Engineer: How does a small helical binder grip a site where greasy leucines, phenylalanines and prolines sit among charged arginines? That is the problem on this bacterial coenzyme Q-binding protein COQ10 START domain-containing protein.

The target sequence is: MIVVERRRTVAAPRSSVWAVLVDPWRFGDWWPRAVSSERAGAGAWRARLAPPRRPQATVTAVFERCETHEPTRFVFRQRVDGTPFGRTFRRVEWAFELARRGDGVSERTEIAATARVELKGLGRLGSLQVRRAFRRTADSALARLDALLAGDPRKA

The starting minibinder is: NLEFLEEFLDFFFYFFEDENGDATEEEKKADEALADEAAEEFLEEMKRKGISSDDPEEFEDAIVDFFNRYRRRYGGGDLLVYFFIKRIYERLAQ

Backbone model:
Amino acid sequence: MIVVERRRTVAAPRSSVWAVLVDPWRFGDWWPRAVSSERAGAGAWRARLAPPRRPQATVTAVFERCETHEPTRFVFRQRVDGTPFGRTFRRVEWAFELARRGDGVSERTEIAATARVELKGLGRLGSLQVRRAFRRTADSALARLDALLAGDPRKA
Amino acid sequence: NLEFLEEFLDFFFYFFEDENGDATEEEKKADEALADEAAEEFLEEMKRKGISSDDPEEFEDAIVDFFNRYRRRYGGGDLLVYFFIKRIYERLAQ
């Protein structure tokens, strides 16, 4: 089991962060390498991901909601069976936890992103690389969320 | 029956190409040389043990066990695993 946890505090109310996190139509705005996202049935969504060296060779990733505890905890997994990753990944799960920080002039939110990854087969050879890649993914997702929430001055 | 090796090479290429972009040419060549030696030794061991790629689960387990022993003893950089699997695939596909 690989566990990666990254944190970032954003200058936005917890309710505003929550609204972005749980909206499948907004996933493409903050998920790394995502060029689009859409709902795919109850509790599921699909995103087209552009690889950095082959941006024209997009792949579809399907995600499924696991837990929703508004406004504090949102857990989802990536479907790996029947995808190119199905022989190397047994499980890919993401958890996002939100805590209010500070008071006074404006509310801030601490976002904790945790990835839980299980490798199988030859994937077990790449545990260091997977840990680094998922850490980078978490940091990028948090940075994009921060930018997205800061870039709309109409949201007070 | 070599699909599991192809899938791993696609997995590695797809996920980790940016992570390996900072390696110098000297580091890449060192990993390639280690991988060539490791793959040759691995395939000789598999021939002696009668372990074939026709049983992908057994072959995968043998690869993982061998690579962990080899890397622990001889070291190697971040590209070693990629070149190792690539060389095994190339030898078996001939």

Analyst: It needs to cover the hydrophobic patches while accommodating the charges around them. All structures and binding outcomes here are computed, not measured. Each candidate is compared with the parent sequence, the best design so far, and mutations always refer to the binder.

Engineer: What does E19I do in the first helix?

Analyst: It is predicted to be neutral, so the parent sequence stays. Glutamate lies against target R132, whereas isoleucine rests on Q129, and binder D18 loses target P52. The added hydrophobicity brings no evident advantage.

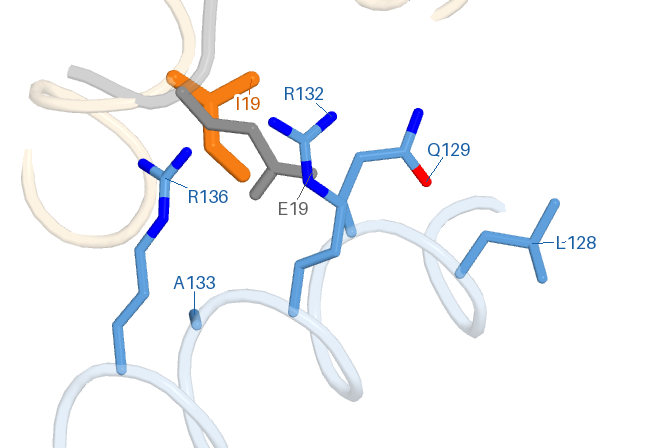
E19I near target Q129, R132 and R136, with the old side chain gray, the new one orange and target residues blue. Each close-up shows one of several predicted models, with close polar atoms joined by dashes; the text follows the consensus of the predictions, so the two can differ.

Engineer: And E7P+I63V+I85V?

Analyst: The ranking hardly moves, and none is kept. Proline gives up E7's salt bridge to target R87, and V85 only grazes target L125. However, binder V63 and F8 both reach that leucine, which may compensate.

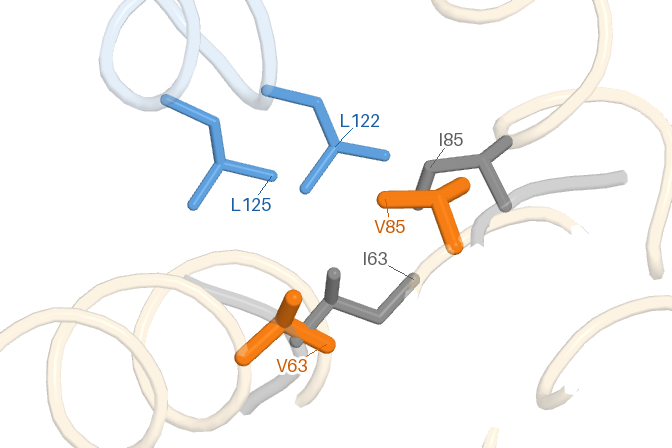
I63V and I85V beside target L122 and L125.

Engineer: How does F11M+Y14H+K49R fare?

Analyst: It ranks higher and becomes the parent sequence. Methionine trades phenylalanine's contacts with target T88 and F89 for P84 and F85. Histidine meets target R54, leaving P51 and V59, which tyrosine covered, to binder F15. Position 49 makes no lasting contact either way. The repacking plausibly helps, though no single mutation can be credited.

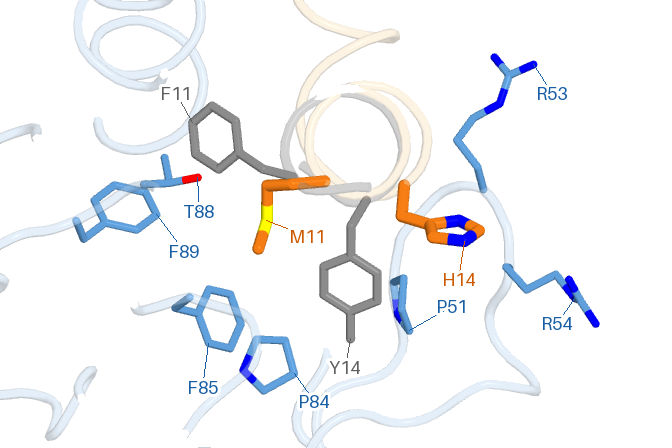
Y14H and F11M among target P51, R54, P84, F85 and F89.

Engineer: What about L5D+D61E+I85R?

Analyst: The modelled interaction gets much weaker. In the fourth helix, I85 touches target L122 and L125, while arginine keeps only L125. Position 5 is peripheral, and E61 preserves the salt bridge to target R124. Putting two charges in formerly hydrophobic positions may disturb the packing around those leucines.

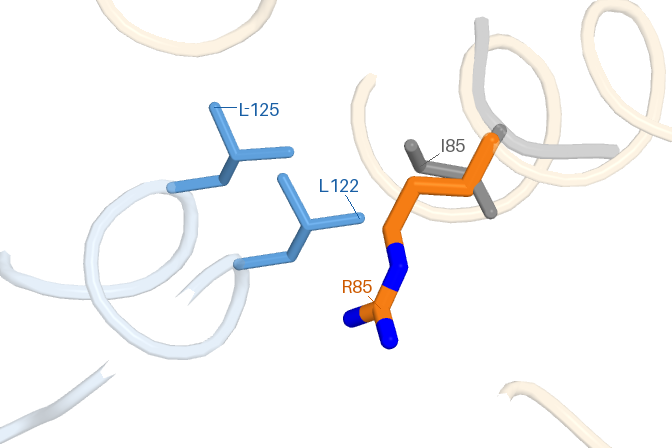
I85R beside target L122 and L125.

Engineer: Suppose we take F4L+E17V+E60Q+D61S.

Analyst: That is predicted to weaken binding. Leucine still touches target R87, but removing the three acids removes salt bridges to target R53, R87 and R124. New backbone hydrogen bonds to R53 and L122 apparently fail to make up for the combined loss.

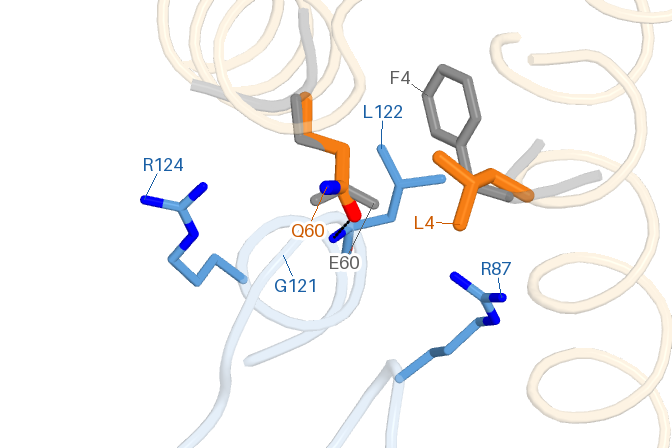
E60Q and F4L near target R87, G121, L122 and R124.

Engineer: Where does E17L+N20P+E60R land?

Analyst: It ranks lower. The salt bridges from positions 17 and 60 go, and proline cannot reproduce N20's hydrogen bond to target Q129. R60 also puts a positive charge near target R87, where repulsion is likely.

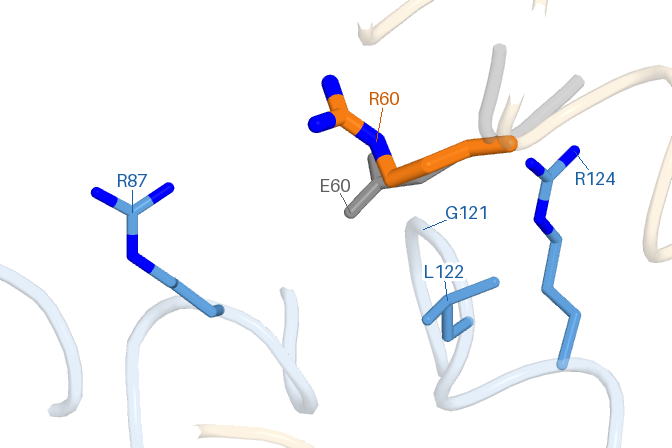
E60R near target R87, L122 and R124.

Engineer: What happens with F15M+D61R+F67Q?

Analyst: Predicted binding diminishes sharply. F15 spans target P51, V59 and F85, but methionine reaches only F85. R61 loses the pairing with target R124, and glutamine puts a polar group against target L125 in place of a ring. Any of these could contribute.

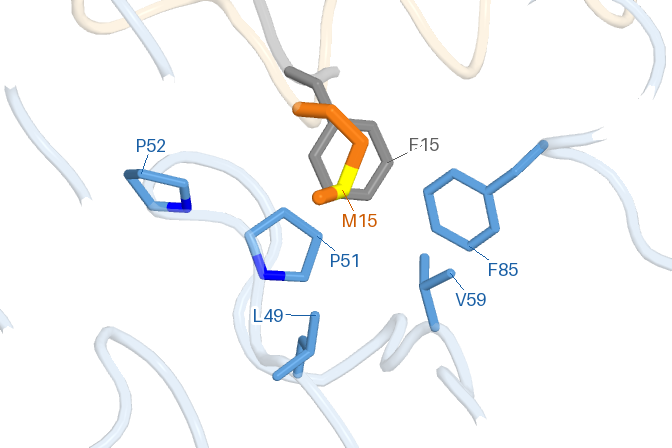
F15M facing target P51, V59 and F85.

Engineer: And E3D alone?

Analyst: The prediction is essentially unchanged, and the parent sequence stands. Neither acid holds a contact with the target, so shortening the side chain has little to affect.

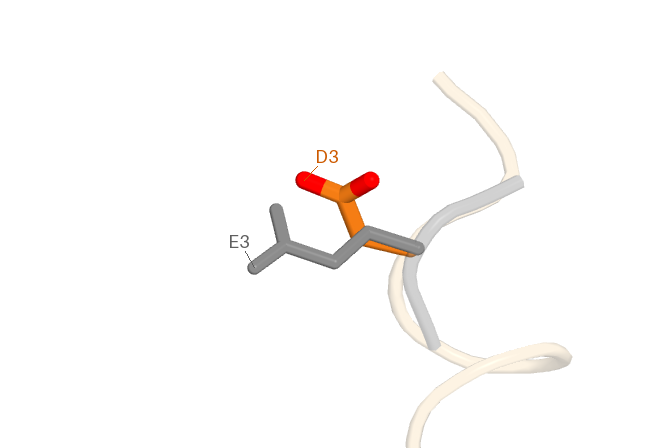
E3D, with no target residue close enough to be drawn.

Engineer: What comes of E17G+A23E+P56E+I85V?

Analyst: The set is predicted to be beneficial, and all four carry forward. Glycine exchanges the salt bridge to target R53 for a backbone hydrogen bond, and binder H14 adds another to the same residue, so an acid at 17 seems dispensable. E56 pairs with target R87, where proline had no steady contact. Position 23 stays off the interface, and as V85 retreats from the target leucines, binder F8 picks up L125. The new polar contacts may explain the gain.

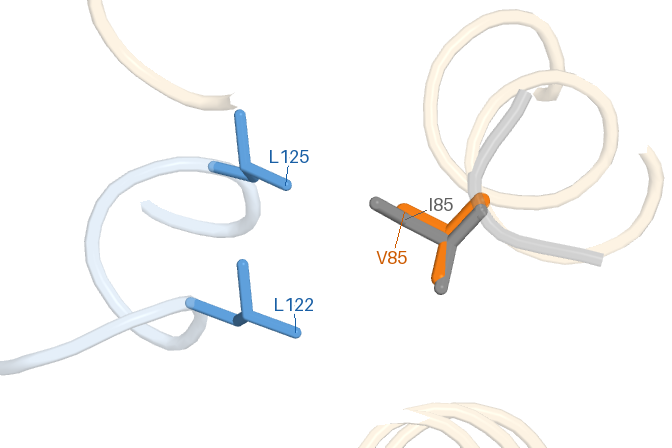
I85V near target L122 and L125.

Engineer: How about M11F+F13E+N20A+E60A?

Analyst: This candidate ranks lower, even though F11 adds target T88 and F89 to methionine's contacts. E13 largely lets go of target R53, A20 loses the hydrogen bond to Q129, and A60 loses G121. These losses presumably outweigh any benefit from the ring.

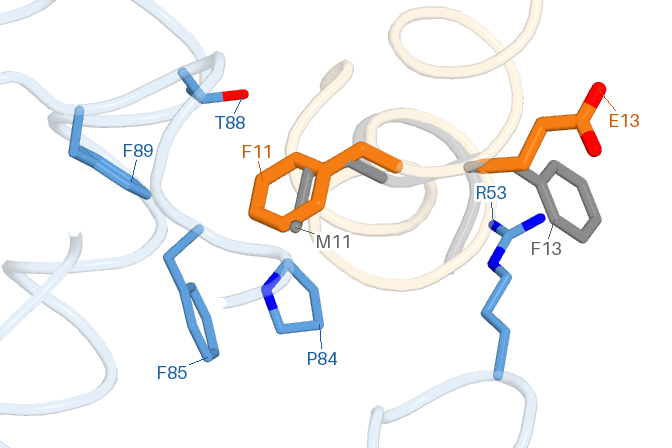
M11F and F13E near target R53, P84, F85, T88 and F89.

Engineer: What is the outcome for E7F+F15L+E60A+V81A?

Analyst: The modelled interaction gets weaker. F7 cannot form a salt bridge with target R87, and the alanines reduce contact with G121 and L125. L15 merely brushes target F85 and leaves P51 and V59, suggesting that leucine is too small for this patch.

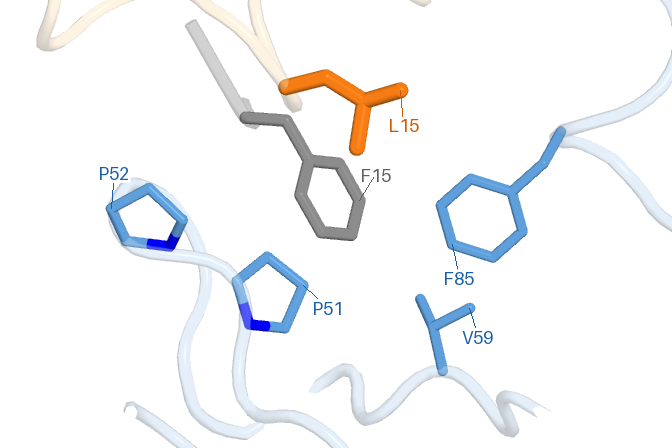
F15L facing target P51, V59 and F85.

Engineer: And F8M+F12W+E19Q+D78V?

Analyst: The combination is predicted to be strongly deleterious. M8 loses phenylalanine's hold on the target leucines, and W12 moves from target Q129 to G123 and G126. Q19 and V78 give up salt bridges to target R136 and R132, along with hydrogen bonds. The grip on this target helix probably suffers at both ends.

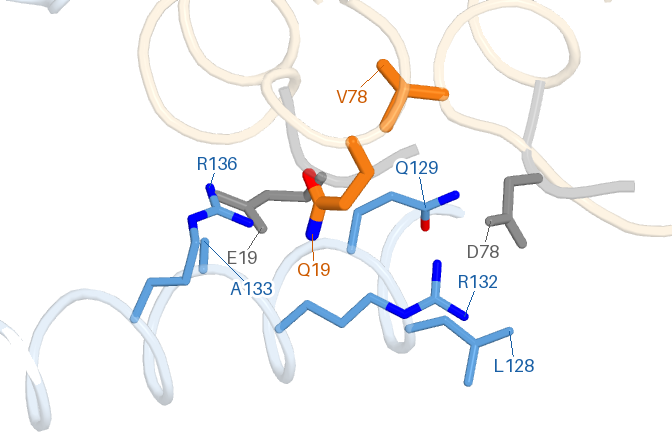
E19Q and D78V beside target Q129, R132 and R136.

Engineer: What does F15Y do by itself?

Analyst: It ranks far lower. Tyrosine keeps target P51 and F85 and gains L49 but loses V59, while binder E7, F13 and F16 each shed a contact. One hydroxyl is the only chemical difference, so I infer that it fits poorly in these nonpolar surroundings.

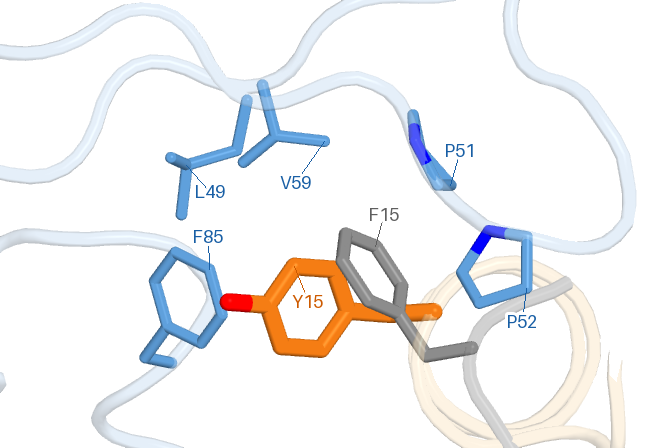
F15Y among target L49, P51, V59 and F85.

Engineer: How does F4A+F15M+G17Q compare?

Analyst: It is predicted to diminish binding. A4 nearly loses target L122, and M15 retains only P51 of the ring's partners. Glutamine leans on target R53, but the backbone hydrogen bonds from binder positions 14 and 17 disappear. Both hydrophobic cover and the fit to that loop seem poorer.

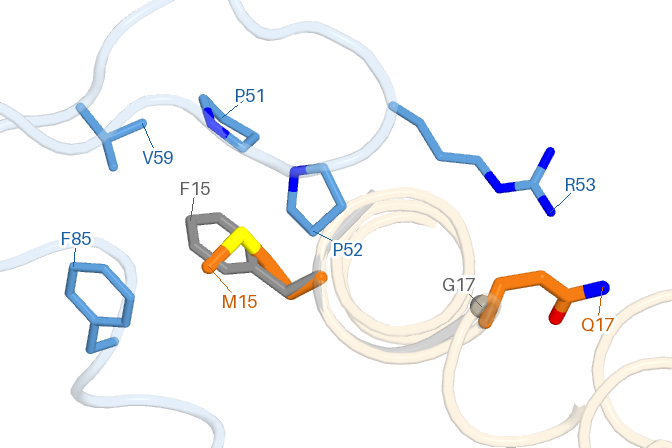
F15M and G17Q near target P51, R53, V59 and F85.

Engineer: What about F4I+F15I+E60D+D78I?

Analyst: Predicted binding weakens greatly. I4 leaves target L122, I15 holds only F85, and the shorter D60 loses G121. I78 forfeits the salt bridge to target R132 and the hydrogen bond to Q129. The branched side chains appear to replace neither a ring's breadth nor an acid's charge.

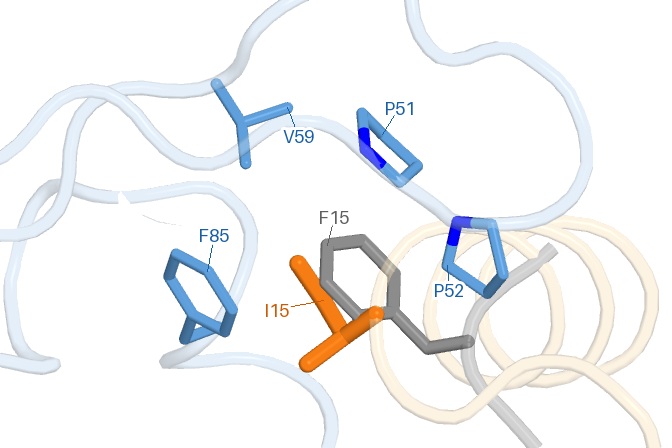
F15I facing target P51, V59 and F85.

Engineer: And F12V+F13Y+E19M+V64T?

Analyst: The modelled interaction gets far weaker, and the binder shifts on the target. V12 loses target Q129, Y13 moves there from R53, and T64 loses R124. M19 keeps Q129 but drops glutamate's links to R132, A133 and R136. Binder F8 also comes off both target leucines, though with the whole binder displaced, the cause is hard to assign.

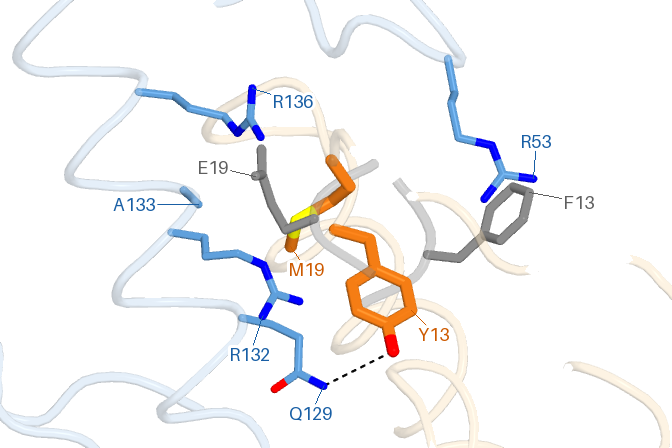
E19M and F13Y near target R53, Q129, R132 and R136.

Engineer: What does F15W do on its own?

Analyst: It is predicted to strengthen binding and is kept. Tryptophan retains target P51, V59 and F85 and adds L49, A50 and P52. Its broad indole seems to fill a patch that methionine, leucine and isoleucine only partly cover, without tyrosine's protruding hydroxyl.

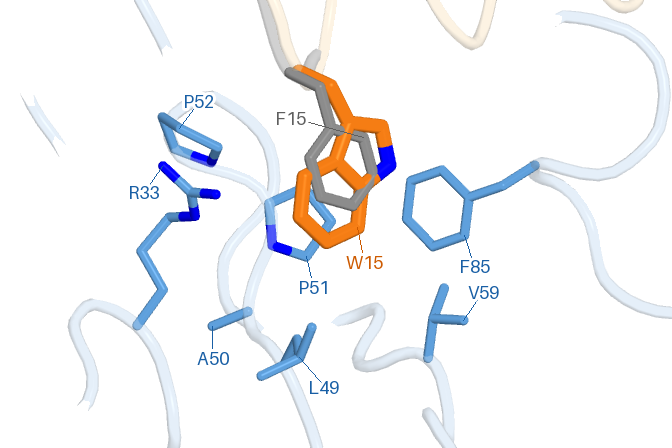
F15W among target L49, A50, P51, P52, V59 and F85.

Engineer: Which design is best overall?

Analyst: That one, carrying F11M+Y14H+F15W+E17G+A23E+K49R+P56E+I85V. It ranks far higher than the start, and its interface is modelled with confidence.

Its sequence is: NLEFLEEFLDMFFHWFGDENGDETEEEKKADEALADEAAEEFLEEMKRRGISSDDEEEFEDAIVDFFNRYRRRYGGGDLLVYFFVKRIYERLAQ

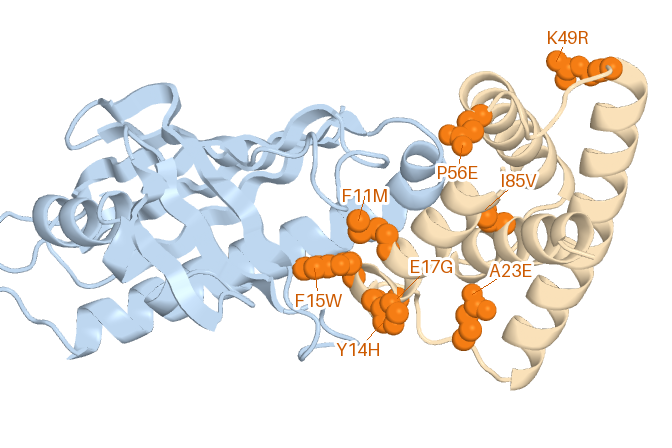
The final complex, with the target pale blue, the binder pale orange and side chains that differ from the start as orange spheres.

Engineer: So what does this target want from a binder?

Analyst: The predictions favor a large aromatic at binder position 15, ideally tryptophan, against the target patch around P51, V59 and F85. Single mutations support that directly, while most other preferences are inferred from combinations. Binder M11 covers target P84 and F85, and F16 covers F89, V130 and A133. Target L122 and L125 suit a hydrophobic cluster of binder F8, I63, V64, F67 and V81.

Around that core, the favored design sets acids against target arginines: E7 and E56 with R87, D18 with R53, D61 with R124, D78 with R132 and E19 with R136. Binder H14 and G17 make backbone hydrogen bonds with target R53, and N20 hydrogen-bonds to Q129. The predictions argue against tyrosine or smaller aliphatic residues at 15, charges in the hydrophobic cluster, and making positions 60 and 61 positive or stripping several acids at once.